The starting design was a 115-residue nanobody directed at a TonB C-terminal domain-containing protein from Aquimarina, with all three CDRs resting on the target. All structures and binding changes here were predicted by computation, not observed in experiments.

Target (possibly one domain of the protein): MQKTFLFTIVCVIINFTGNSQVHEEQEILLIKPTKKEQVYNNDMVDEKAIFKGGDSKLFKFYKNNSKFKIKDFEIPNKSTYFKLYIDCDGNVYSHKIIKSISVNHDKEVEKLVSLMPKWKPAKNNNKLVKVVLIDYITFQ

Starting nanobody: QVQLQESGGGLVQAGGSLRLSCAASGSLSSRNQMTWYRQAPGKQREWVATMNFMYKTYYASSVEGRFTLSRDNAKNTVYLQMNSLKPEDTAVYYCNLTYKLVEYWGQGTQVTVSS

In silico complex, binder last:
Amino acid sequence: MQKTFLFTIVCVIINFTGNSQVHEEQEILLIKPTKKEQVYNNDMVDEKAIFKGGDSKLFKFYKNNSKFKIKDFEIPNKSTYFKLYIDCDGNVYSHKIIKSISVNHDKEVEKLVSLMPKWKPAKNNNKLVKVVLIDYITFQ
Amino acid sequence: QVQLQESGGGLVQAGGSLRLSCAASGSLSSRNQMTWYRQAPGKQREWVATMNFMYKTYYASSVEGRFTLSRDNAKNTVYLQMNSLKPEDTAVYYCNLTYKLVEYWGQGTQVTVSS
Repeated sequence: MQKTFLFTIVCVIINFTGNSQVHEEQEILLIKPTKKEQVYNNDMVDEKAIFKGGDSKLFKFYKNNSKFKIKDFEIPNKSTYFKLYIDCDGNVYSHKIIKSISVNHDKEVEKLVSLMPKWKPAKNNNKLVKVVLIDYITFQ
Repeated sequence: QVQLQESGGGLVQAGGSLRLSCAASGSLSSRNQMTWYRQAPGKQREWVATMNFMYKTYYASSVEGRFTLSRDNAKNTVYLQMNSLKPEDTAVYYCNLTYKLVEYWGQGTQVTVSS
């Protein structure tokens, strides 16, 4: 018997050595803190996610690992623009091409993103958060 | 919101010099790049010079050696020093600030080089 749950579990119940009470019940819902899925704009957080060593090291990473020549300044009609999604551990876990100049360059961006090391993760209100940012690569 | 203000244009004789200024309000961070373009009557706008986010400078071949970019960080201003001006440098010069798809343009300043 027991405890029938309108709720599912957490060990919320009864018994513990503390005397905190989380309950009732009635309807005890299993409340999961659904803060996820929330991805912040990296430009709006208290501490931004950054590639370790900053933007110059990020450019050097692209330059050293790209099979295409790249420039260190933005030329819009020769640039592939993409979003990077960085999790609370600093992993780049997804990307999205926003503006393409060719399929081959898009595939190169995908490869470069897959090779990225961990970034310094972002923080907001003293908590690690997931972020999205926009970057670009200017191909020759 | 960023606003760009160009100044320093005018009339000058061939062989002379002018210094253009582009002052940015607000967000001229180390991550932005500043670019000068020019457009002569009846022609397409052409790229002149860029200072990238690491302050490296690049020039179109038609102006290299004659034009020099510099920056005053305290004033958030980039300068284009134009020396040995030729009549074909006559154009409206535009300042552009770019950061990852976001662009701002100044209103342009006229440079006229008389022969």

Numbering runs sequentially along each chain and follows no antibody scheme. The binder's Q33, N52, K56, Y58 and T98 gathered around the target loop D72–F73–E74. Binder R31, F53 and M54 met the helix bearing target D55 and S56, while binder K100 and L101 reached the target's strands.

The first variant made Y58→W in the binder's CDR2, where the tyrosine hydrogen-bonded to target D72 and packed against F73. Basically, it pushed predicted binding downward. No reliable pose emerged, so there were no new contacts to read, but the larger indole may have been hard to fit beside the loop.

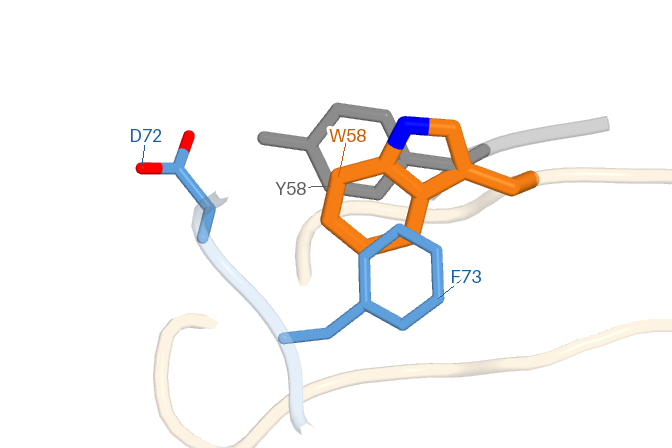
Binder Y58→W beside target D72 and F73, with the old side chain gray, the new one orange and target residues blue. Each close-up shows one of several predicted models, with close polar atoms joined by dashes; some don't hold up in repeat predictions, and the text doesn't count them.

Next, the binder took Q33→K in CDR1 together with Y58→K. The glutamine had lain against target E74 and hydrogen-bonded to its backbone, and the tyrosine had held D72 and F73. The computed verdict was detrimental. The complex could not be placed with confidence. Losing the glutamine's backbone bond was a plausible cause, though the pair could not be separated.

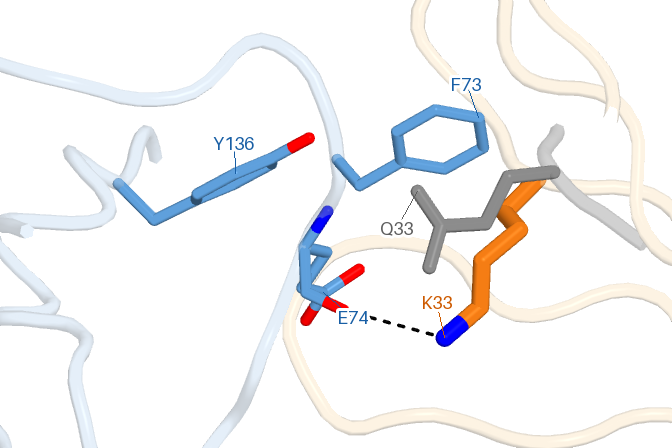
Binder Q33→K with target F73, E74 and Y136.

In CDR3, K100→L replaced a binder lysine that packed along target I134, D135 and Y136, formed a salt bridge with D135, and made backbone hydrogen bonds with E74 and I134. Carrying it, the binder was expected to attach about as firmly as before. Leucine kept the E74 bond and the packing on I134 and Y136, while binder R31 picked up D135. That handover perhaps offset the lost charge. The starting design stayed in place.

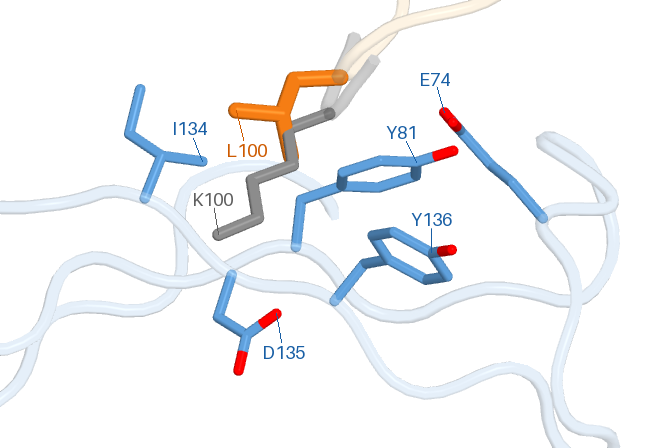
Binder K100→L with target E74, Y81, I134, D135 and Y136.

Y58→I returned to the binder tyrosine that touched target D72 and F73. This variant outperformed the starting design in predicted binding and became the best design so far. Isoleucine gave up the hydrogen bond but still packed on F73, suggesting that a less bulky nonpolar contact suited the site. CDR1 also rearranged: binder S30 bonded to target D55, and R31 moved its salt bridge from D55 to D135 and leaned on Y136. Binder M54 and T98 lost packing on target S56 and E74, respectively.

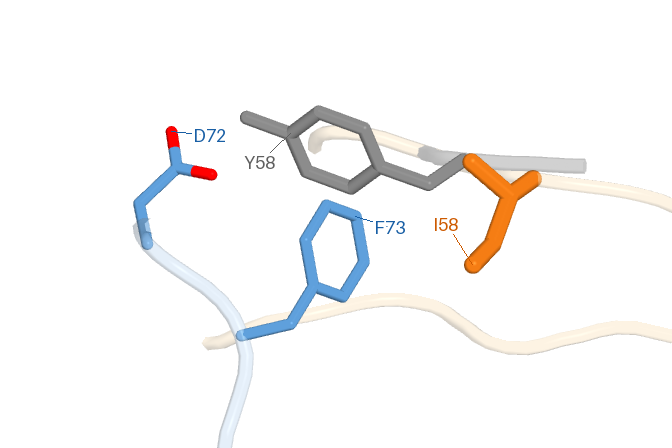
Binder Y58→I with target D72 and F73.

T98→R changed a CDR3 threonine that now only grazed target E74. On this substitution, the prediction was tighter binding, and it was carried forward. Arginine packed against both E74 and P76, although binder L101 lost its backbone bond to E74. No salt bridge appeared, so the benefit probably came from the longer side chain covering more of the loop.

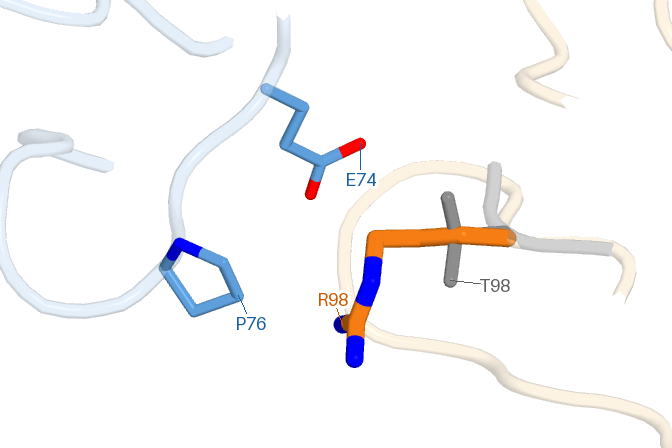
Binder T98→R with target E74 and P76.

R31→K altered the CDR1 arginine that packed on target D55 and Y136 and paired with D135. Predicted binding held roughly level. Lysine reproduced all of those contacts, so either long, positive side chain seemed to serve. The best design so far kept its arginine.

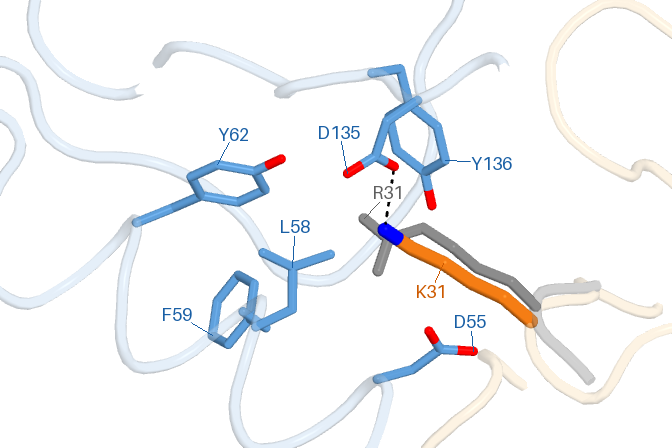
Binder R31→K with target D55, L58, F59, Y62, D135 and Y136.

The next variant combined R31→K with Y55→G and I58→K in the binder's CDR2. The arginine had engaged target D55, D135 and Y136, the tyrosine had no lasting contact, and the isoleucine lay on F73. Basically, the set pushed modelled binding upward, and all three were kept. Both lysines preserved their predecessors' contacts, and glycine made none. Binder K100 gained packing on target Y81 and lost its backbone bond to E74.

The contacts did not clearly explain the gain. Since R31→K alone had been neutral, the CDR2 changes or the combination probably mattered. The acceptance of K58 also cast suspicion on Q33→K in the earlier pair, though the background had changed.

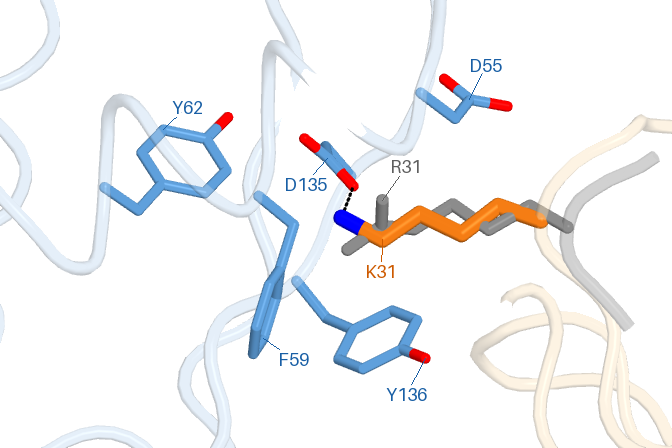
Binder R31→K with target D55, F59, Y62, D135 and Y136.

N52→K replaced the CDR2 asparagine that hydrogen-bonded to the backbone of target D72 and packed on F73. The computed verdict was strongly detrimental, with no dependable pose. A lysine might seem suited to an acidic loop, but it probably could not reproduce the short amide's close fit to the main chain.

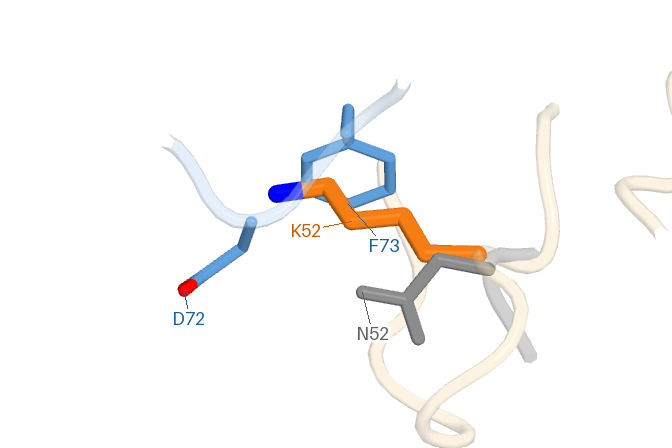
Binder N52→K with target D72 and F73, the variant overlaid on the earlier design's pose.

Nearby, T50→W enlarged a binder threonine that sat against target F73. Carrying it, the binder was predicted to attach far less firmly. The pose became uncertain. As at binder position 58, there was probably too little room for tryptophan next to F73.

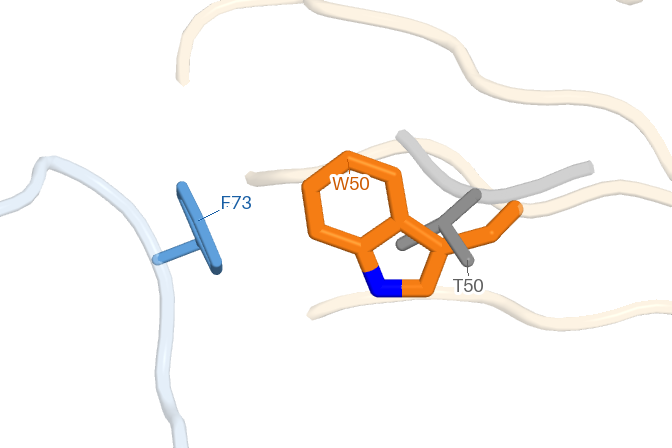
Binder T50→W with target F73.

S30→N and K31→T in CDR1 were tried with Y99→R in CDR3. The serine had hydrogen-bonded to target D55, the lysine had engaged D55, D135 and Y136, and the tyrosine had bonded to D43. This variant underperformed the best design so far in predicted binding. N30 only brushed target K48, and T31 and R99 found no stable partners. Binder M54 gained packing on target D72, but Q33 came off F73 and K100 came off Y81. Losing the lysine's contacts was a likely cost, though no substitution was isolated.

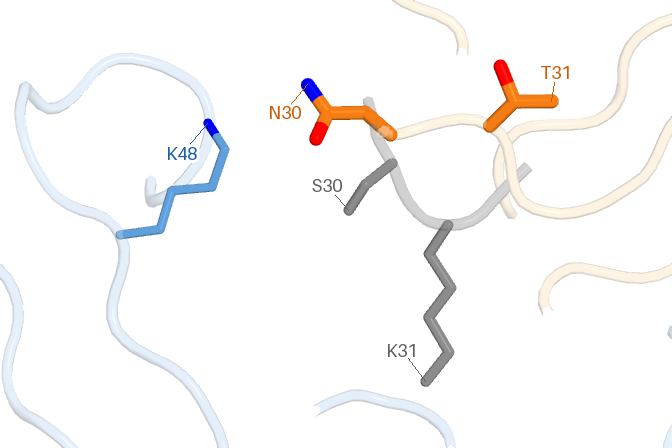
Binder K31→T and S30→N with target K48, the old binder overlaid on the new pose.

N52→P was paired with L101→R in CDR3. The binder's asparagine had held target F73 and the D72 backbone, and its leucine had packed on target Y81 and I98. For this pair, the prediction was much looser binding, without a trustworthy pose. Proline cannot donate a hydrogen bond, and arginine brought charge to a hydrophobic patch. Either could have been responsible.

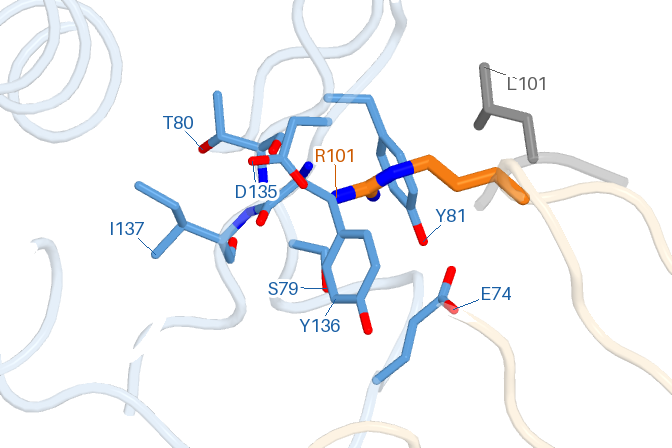
Binder L101→R with target E74, S79, T80, Y81, D135, Y136 and I137, the variant overlaid on the earlier design's pose.

N32→P in CDR1 came with Y99→I. The binder's asparagine had no persistent target contact, while the tyrosine hydrogen-bonded to target D43. Predicted binding improved, making this the best design so far. Neither new residue touched the target steadily. Binder S30 also lost its bond to target D55, and K100 its packing on D135, so contacts did not account for the result. Proline may have stiffened CDR1, or isoleucine may have favored the strand leading into CDR3.

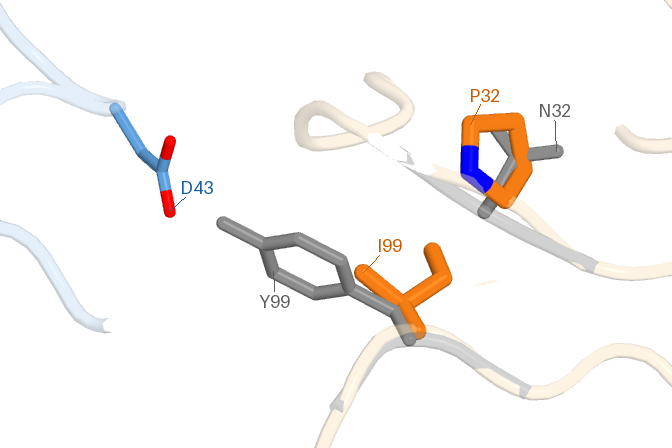
Binder Y99→I and N32→P with target D43.

S29→G trimmed a CDR1 serine that scarcely reached target D43. Basically, it left predicted binding where it was, and it was not adopted. Glycine made no regular contact, consistent with a position at the fringe of the interface.

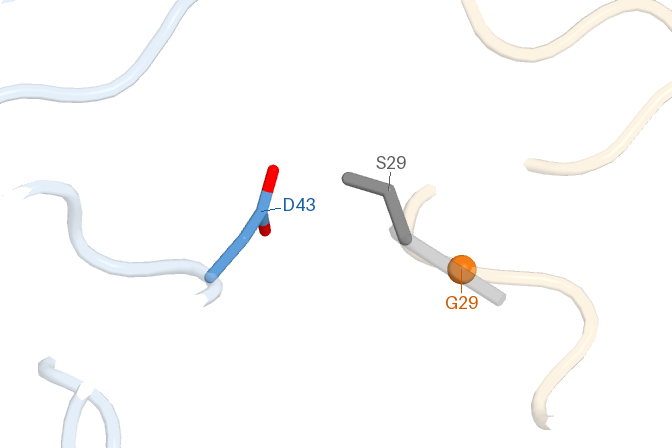
Binder S29→G with target D43.

S30→R lengthened the neighboring binder serine, by then only skimming target D55. The computed verdict was detrimental. The arginine formed a salt bridge with D55, and binder R98 and K100 gained bridges to target E74 and D135. However, binder K31 lost its hold on D55, D135 and Y136. The new arginine seemed to displace a more valuable neighbor, and the extra ion pairs did not compensate.

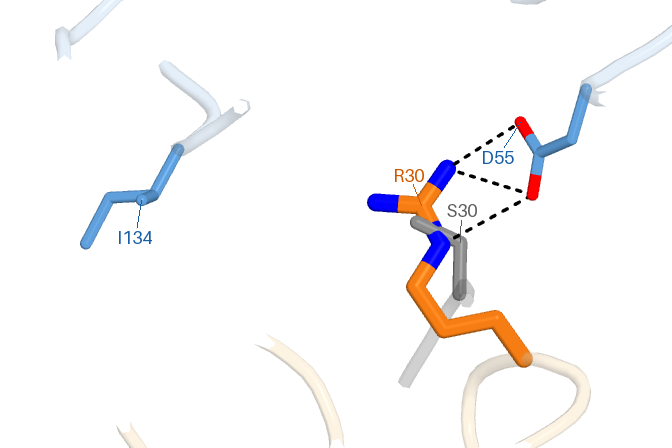
Binder S30→R with target D55 and I134.

S30→T and K31→G were combined with F53→W in the binder's CDR2. The serine had lightly touched target D55, the lysine had engaged D55, D135 and Y136, and the phenylalanine had packed on D55 and F59. Carrying these, the binder was expected to attach far less firmly. Threonine still only grazed D55, and glycine lost all the lysine's contacts. Tryptophan kept the helix packing and added target S56, while binder M54 shifted from S56 to D72. Binder K100 regained its backbone bond to target E74, but binder K58 came close to the like-charged target K71. Emptying position 31 was again a plausible cost, though the other substitutions could have contributed.

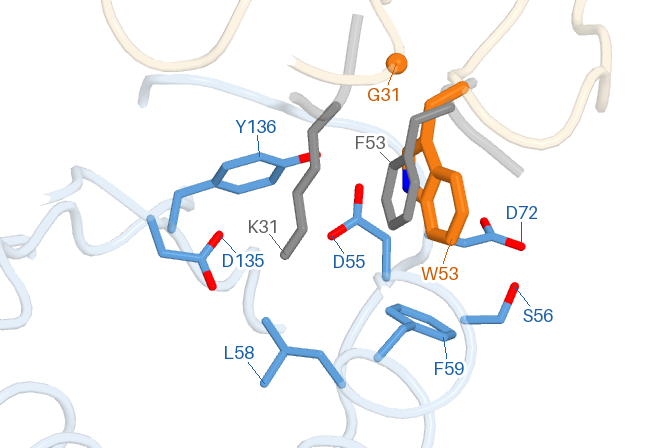
Binder F53→W and K31→G with target D55, S56, L58, F59, D72, D135 and Y136.

The best design overall carried R31→K, N32→P, Y55→G, Y58→K, T98→R and Y99→I. It was predicted to bind far better than the start, with a confidently modelled interface.

Final nanobody: QVQLQESGGGLVQAGGSLRLSCAASGSLSSKPQMTWYRQAPGKQREWVATMNFMGKTKYASSVEGRFTLSRDNAKNTVYLQMNSLKPEDTAVYYCNLRIKLVEYWGQGTQVTVSS

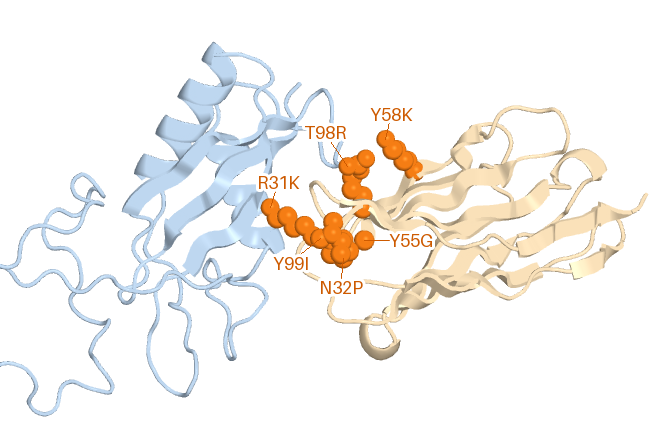
The final complex, with the target pale blue, the binder pale orange and side chains that differ from the start as orange spheres.

Against this target, the predictions favored a close fit around the loop from D72 to P76. That meant binder amides Q33 and N52 bonding to its backbone, a small T50 and an isoleucine or lysine at 58 against target F73, K56 pairing with D72, and a long R98 covering E74 and P76. They also favored lysine or arginine at binder position 31, spanning target D55, D135 and Y136. Nonpolar packing completed the modelled interface: binder F53 and M54 on the helix around target F59, L101 on target Y81 and I98, and lysine or leucine at 100 on I134 and Y136. The predictions argued against tryptophan beside target F73, against replacing binder N52, and against stripping or crowding position 31, even in exchange for more salt bridges.